# Designing a nanobody against the UPF0102 protein DES45_104417

The surface we are looking at lies in the C-terminal part of DES45_104417, a UPF0102 protein from Hyphomicrobiales. The nanobody covers a helical stretch, the strands beside it, a neighboring loop and the very end of the chain shown.

Target sequence: MRNALERRRATFLRGLGAERVALLFLLMKGYRPLARRYAAAGGEIDLIVMRGDTIAFVEVKARGLMDDALAAITPAKRRRFSRAARAWLSRHPWAATKTWRADAVFVAPRRWPRHLPAAFELEMS

Starting nanobody: QVQLVESGGGLVQAGGSLRLSCAASESIFNFLFMGWFRQAPGPEREFVATIWLSNGNTYYRNSVKGRFTISRDNAKNTVYLQMNNMKPEDTAVYYCAALHAGLTARIGRADYWGQGTQVTVSS

The predicted pose of the binder on its target:
Amino acid sequence: MRNALERRRATFLRGLGAERVALLFLLMKGYRPLARRYAAAGGEIDLIVMRGDTIAFVEVKARGLMDDALAAITPAKRRRFSRAARAWLSRHPWAATKTWRADAVFVAPRRWPRHLPAAFELEMS
Amino acid sequence: QVQLVESGGGLVQAGGSLRLSCAASESIFNFLFMGWFRQAPGPEREFVATIWLSNGNTYYRNSVKGRFTISRDNAKNTVYLQMNNMKPEDTAVYYCAALHAGLTARIGRADYWGQGTQVTVSS
């Protein structure tokens, strides 16, 4: 009982911390934050960041294997993510001159985060 | 291939009015949004006005609110920019831009841009 609850709390806390780790990593790469935990149109985006001409809508995954984490970004998740991205773009029309993409950042214990630019397609329909 | 054709630019006295048109080569309901951007001498195009085509919501740069109005004619597949009370700082090349509603892409940007139309406001 106690060990199972501690593992669940540890998993939960790692999940909560993964977004901070991802943000710090992206800041080190020269990105600046535009939004965190942006929720709109029935979807949510963990981070929205910008560097130069590029806006990245970021999904943060606290998993060790990138192939498994990418598979967990289901078509339904991509549609919800894309609806939130469209909502953000509609409220920030200056961004129409920017390049935008959906990125993933993978966070695992005792490993540097891995940033995968353009990790999945945005559906702007 | 989608084409956007701007028209209606020209020379106007300060305080005057112009109406720009952007005719699309296909139904404007195929686009997520259409809008107007402008470029004065300098490196960047700046946002002027957009219209979200599914619901008709409009957005304006603060410096043009109350003076400029974006509108559409669905039957003509055309978006308009009515520019009233024009000022010398409105002088620029005005571009129509659109994003296709059916876009699925790893990297996206506004897909279509017109060739631009010059607007000059004399003092």

All structures here are computed, and each change in binding is a model's judgment of the interface rather than a measurement. Numbering runs sequentially along each chain, not by an antibody scheme. Every edit is to the binder, and each variant is compared with the best so far, the working design. At the outset, the nanobody cannot be placed on the target with confidence.

1. We begin with A110L, which is predicted to stabilize the complex. The nanobody now takes a defined position, with this CDR3 leucine against target Ala96. The longer nonpolar side chain probably reaches a surface that alanine cannot, and the edit is kept.

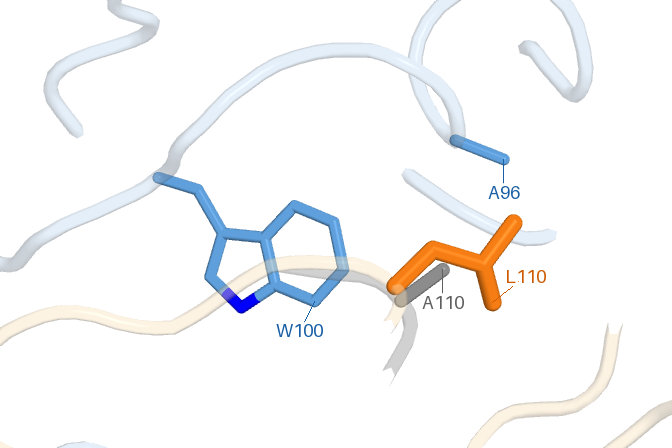
A110L near target Ala96 and Trp100, with the old side chain gray, the new one orange and target residues blue. These views use one predicted model apiece and draw its polar contacts as dashes; the text follows the consensus of the predictions, so the two can differ.

2. A101L/R106V/I107L, in CDR3, is expected to hurt badly. In the working design, Ala101 shares a backbone hydrogen bond with target Ser125, and Ile107 only grazes the surface. Arg106 hydrogen-bonds to the backbone of target Ala118 and Ala119 while lying against Phe120 and Glu121. Valine cannot make those bonds, which may be why the variant has no reliable placement, though any of the edits could contribute.

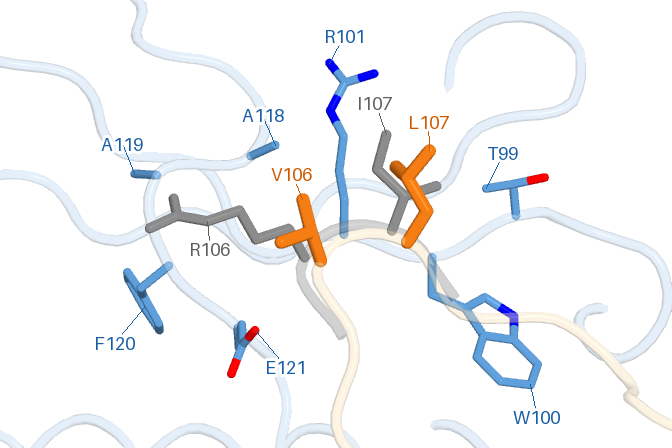
R106V and I107L beside target Thr99 to Arg101 and Ala118 to Glu121.

3. With A105S/I107L, we expect a much weaker binder. Ala105 pairs its backbone with target Leu122, a bond serine could in principle keep, and leucine merely moves the branch of a lightly engaged side chain. Yet the model can no longer position the nanobody, and the contacts do not explain why.

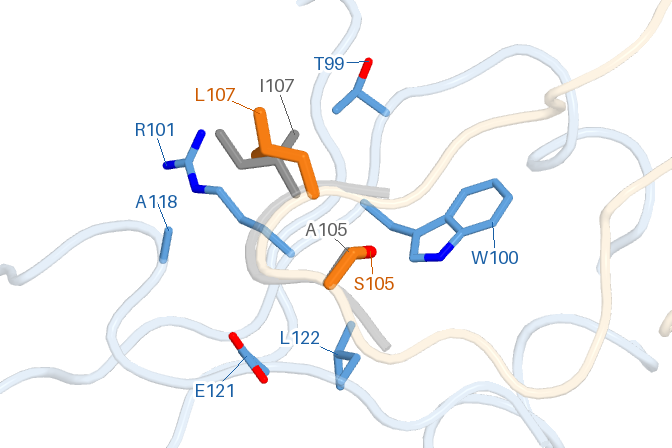
A105S and I107L with target Arg101, Ala118, Glu121 and Leu122.

4. Y59T, in CDR2, leaves predicted binding about the same. Threonine rests on target Pro93 as tyrosine does, suggesting that this contact needs no aromatic ring. The working design keeps Tyr59.

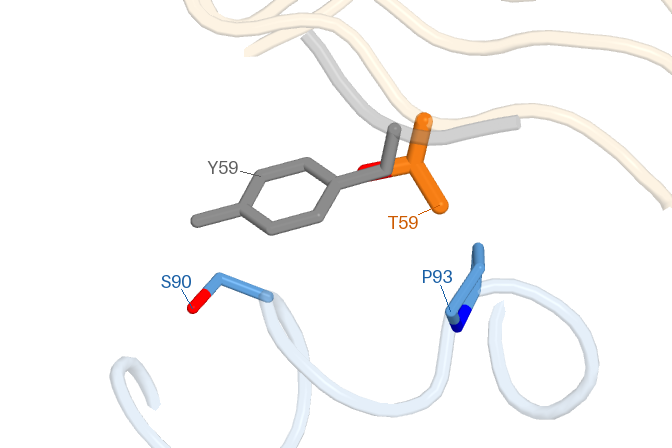
Y59T beside target Ser90 and Pro93.

5. L110K is predicted to destabilize the complex severely. The leucine on target Ala96 gives way to a charged side chain, and the binding mode becomes uncertain. Taken with the alanine result, this suggests a need for both reach and nonpolar character.

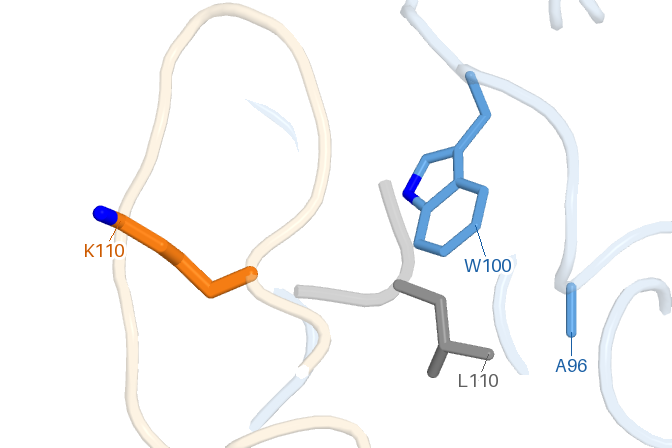
L110K laid onto the earlier design's pose, near target Ala96 and Trp100.

6. G108S, in CDR3, is expected to hurt. The backbone hydrogen bond to target Trp100 survives. Elsewhere, binder Phe33 meets target Trp100 and binder Leu99 meets target Met124, while binder Trp113 leaves target Thr97. A hydroxyl may suit this nonpolar neighborhood poorly, so glycine stays.

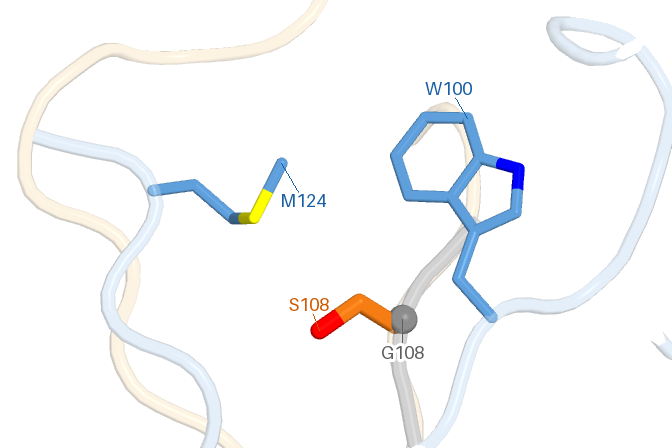
G108S with target Trp100 and Met124.

7. F33W, in CDR1, is expected to give a weaker binder. Phenylalanine sits against target Ala96, whereas with tryptophan no dependable arrangement emerges. Perhaps the larger ring does not fit.

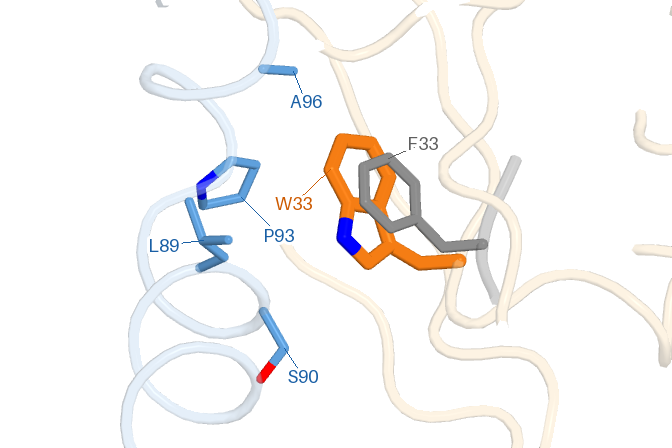
F33W near target Leu89, Ser90, Pro93 and Ala96.

8. F33L/G102P is predicted to stabilize the complex greatly. Leu33 gives up the contact with target Ala96, while Pro102 in CDR3 reaches target Ser125, where glycine had no lasting contact. Binder Leu32 shifts from target Arg86 to Ser125, binder Ser54 gains a hydrogen bond to that arginine, and binder Trp113 leaves target Thr97. Proline may stiffen the loop and leucine may relieve crowding, but we cannot separate their effects. Both are carried forward.

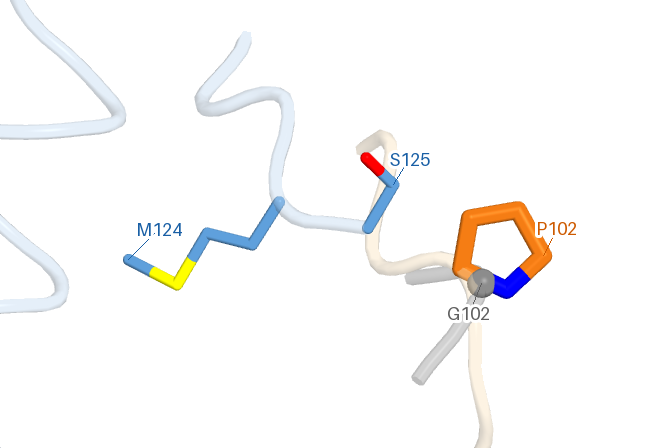
G102P beside target Met124 and Ser125.

9. L103V, in CDR3, is expected to hurt considerably. Leucine spans target Trp100 and Met124. Valine keeps the backbone hydrogen bond and side-chain contact with Met124 but loses the tryptophan, and binder Leu32 comes off target Ser125. The shorter side chain plausibly leaves a hydrophobic gap in this setting.

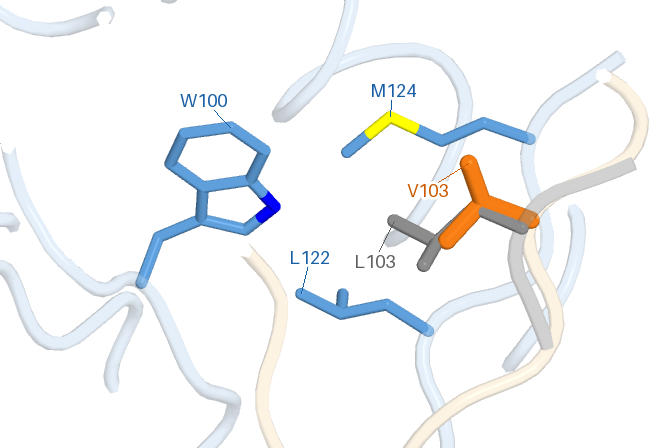
L103V among target Trp100, Leu122 and Met124.

10. Y59Q/L103V/G108I is expected to be a stronger binder. Gln59 stays on target Pro93 but loses tyrosine's contact with Ser90, and Val103 again falls short of target Trp100. Ile108, however, keeps its backbone bond to that tryptophan and adds a side chain against both it and target Leu122. Isoleucine may fill the space valine leaves, although no variant tests it alone. All three edits enter the working design, including one that was costly by itself.

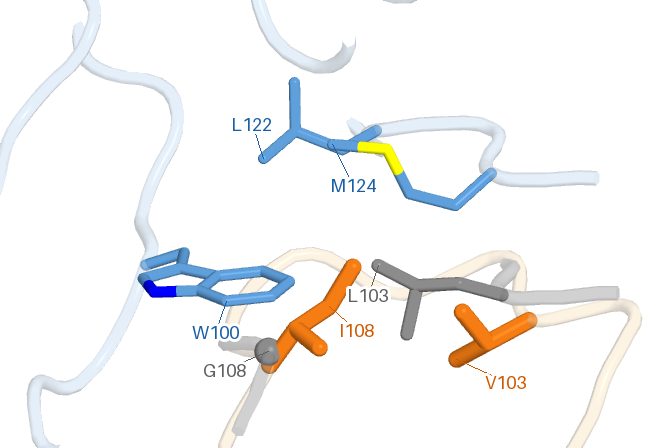
L103V and G108I against target Trp100, Leu122 and Met124.

11. A105R is expected to help. The backbone bond to target Leu122 persists, and binder Val103 loses its side-chain contact with target Met124, so the contacts do not account for the gain. Attraction to nearby target Glu121 is conceivable, but no salt bridge appears. We keep Arg105.

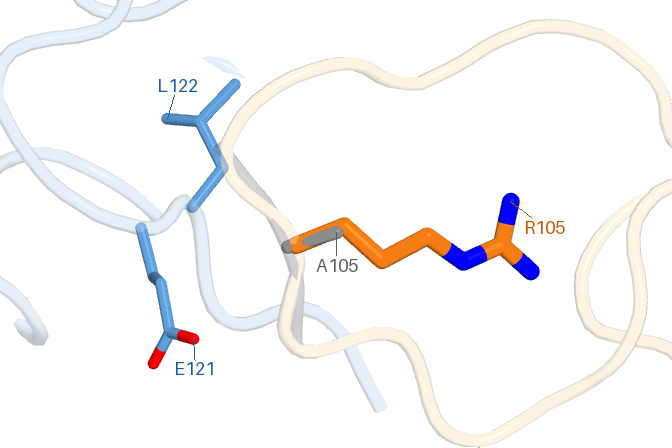
A105R beside target Glu121 and Leu122.

12. A101F makes essentially no difference to predicted stability. By now Ala101 has no consistent partner, and phenylalanine reaches target Ser125. Covering a small polar residue at the chain's end apparently adds little, and alanine stays.

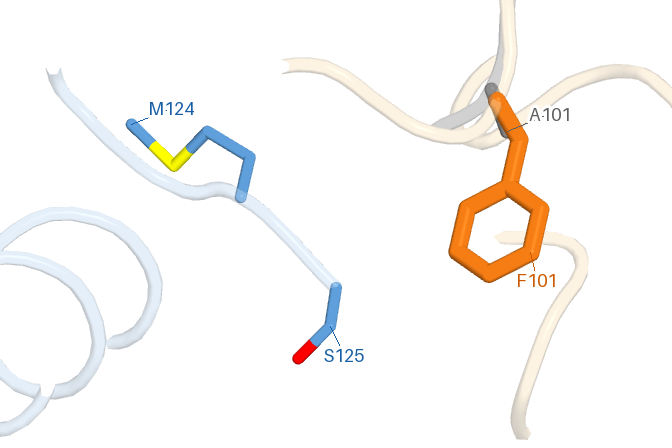
A101F near target Met124 and Ser125.

13. W52E/R106F is predicted to destabilize the complex sharply. Trp52 in CDR2 lies across the target helix at Arg86, Leu89 and Ser90, and glutamate offers no comparable flat surface. Phenylalanine, meanwhile, cannot replace arginine's hydrogen bonds to target Ala118 and Ala119. Either loss could explain why the model finds no convincing fit.

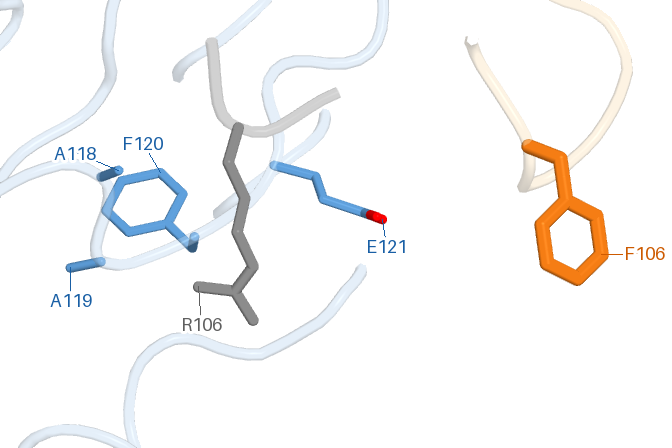
R106F laid onto the earlier design's pose, beside target Ala118 to Glu121.

14. For Q59W, the prediction is a far weaker binder. In the working design, glutamine touches target Pro93 and hydrogen-bonds to the backbone of Ser90. Tryptophan trades that bond for contact with target Trp94. Its neighbors rearrange too: framework Phe37 leaves target Ala96 as binder Leu33 arrives there, framework Phe47 exchanges target Pro93 for Thr97, and binder Leu32 exchanges target Ser125 for Trp100. The bulky ring seems to shift how the whole nanobody sits.

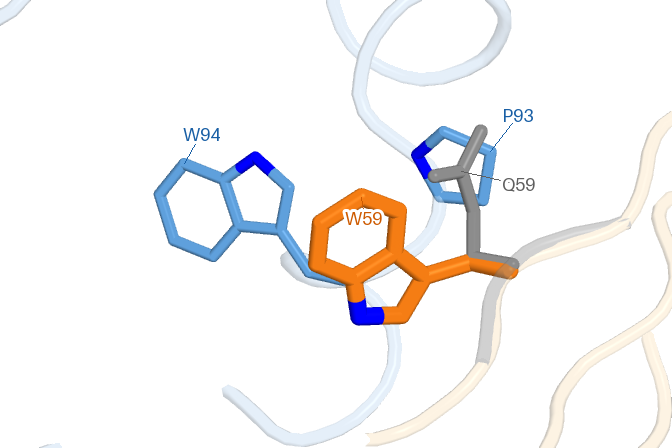
Q59W near target Pro93 and Trp94, with the old binder laid onto the new pose.

15. L99P/R105L/I108G is expected to hurt heavily. Binder Leu99 and Ile108 both cover target Trp100, and Arg105 pairs with the backbone of target Leu122. The variant cannot be placed reliably, possibly because it strips that cover while proline distorts the base of CDR3.

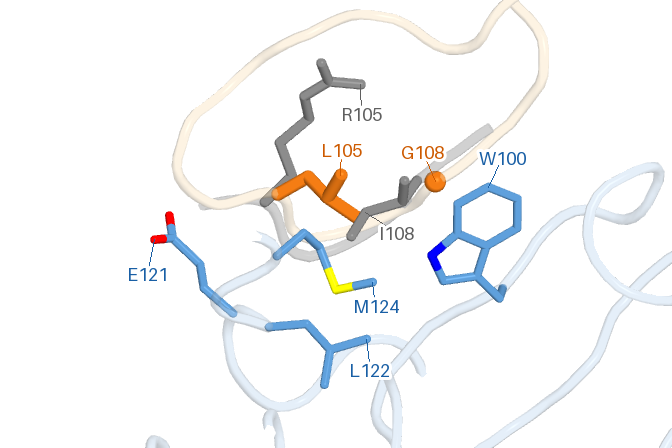
I108G and R105L with target Trp100, Glu121, Leu122 and Met124.

16. L32G/R106N/L110I is predicted to destabilize the complex substantially. Gly32 loses leucine's hold on target Met124 and Ser125. Asn106 retains target Ala118 and Glu121 but misses Ala119 and Phe120, while Ile110 skims target Ala96 as leucine now does. Binder Trp52 leaves target Arg86 and Leu89, and binder Phe47 leaves target Trp94. New contacts with target Glu123 and Met124 apparently do not compensate, though no single edit can be blamed.

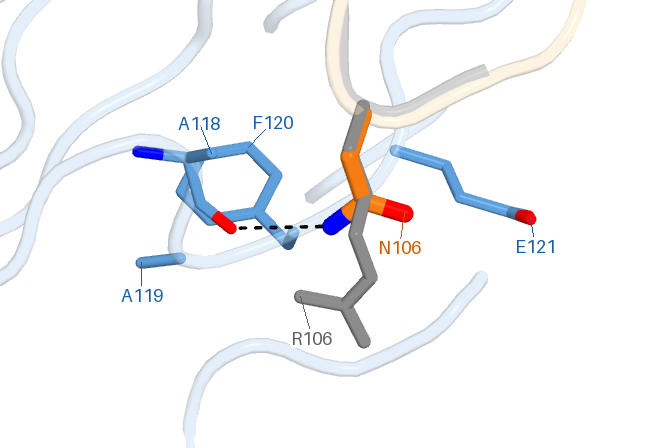
R106N beside target Ala118, Ala119, Phe120 and Glu121.

17. R105G/I108G is expected to bind much more weakly. These positions pair with the backbones of target Leu122 and Trp100, respectively. Glycine can make such bonds, but added flexibility and the loss of isoleucine's nonpolar surface may be why no clear binding mode remains.

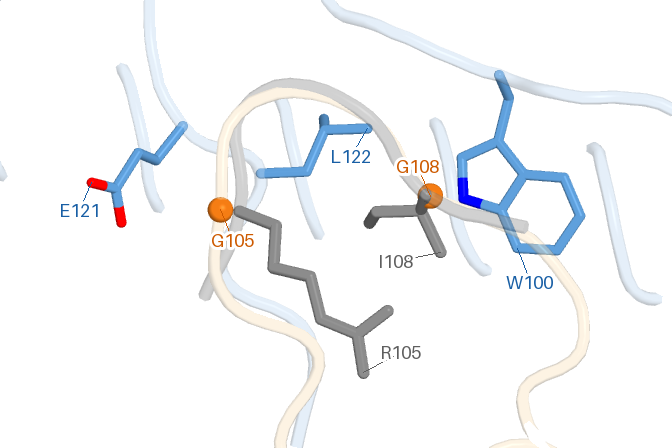
R105G and I108G near target Trp100, Glu121 and Leu122.

18. S54A, in CDR2, is predicted to be roughly neutral. Alanine loses the hydrogen bond to target Arg86 and gains no replacement. Water may compete for that bond, making it worth little. The working design is unchanged.

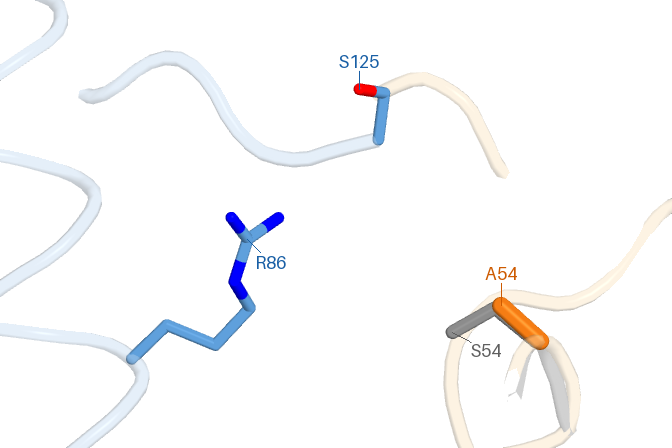
S54A with target Arg86 and Ser125.

The best design overall is variant 11, carrying F33L/Y59Q/G102P/L103V/A105R/G108I/A110L. Its interface is modelled with confidence, and it is expected to be a far stronger binder than the start.

Final sequence: QVQLVESGGGLVQAGGSLRLSCAASESIFNFLLMGWFRQAPGPEREFVATIWLSNGNTQYRNSVKGRFTISRDNAKNTVYLQMNNMKPEDTAVYYCAALHAPVTRRIIRLDYWGQGTQVTVSS

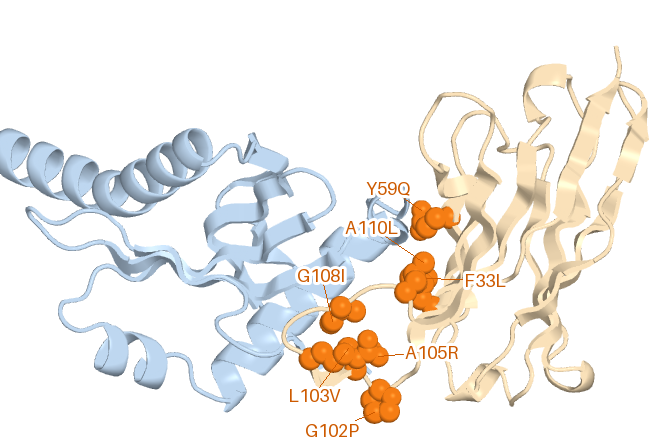
The final complex, with the target pale blue, the binder pale orange and side chains that differ from the start as orange spheres.

So what does this target want? The predictions favor a CDR3 that pairs with its strands, with binder positions 103, 105 and 108 bonding to the backbones of target Met124, Leu122 and Trp100. They favor nonpolar cover for that tryptophan, from Leu99 together with either Leu103 or Ile108. Arginine is preferred at 105, and the best design also keeps Arg106 reaching the target's loop backbone, although that residue is never edited alone. Leucine suits 110, and Leu33 with Pro102 works as a pair.

Around this core, binder Leu32 covers the target's chain end, while the aromatic Phe37, Phe47 and Trp52 lie on the helical stretch beside a polar Gln59. Positions 54 and 101 look tolerant of the single edits tried. The predictions argue against tryptophan at 33 or 59, lysine at 110, serine at 108, glycines at 105 and 108 together, and shortening 103 when nothing else makes up its contact with target Trp100.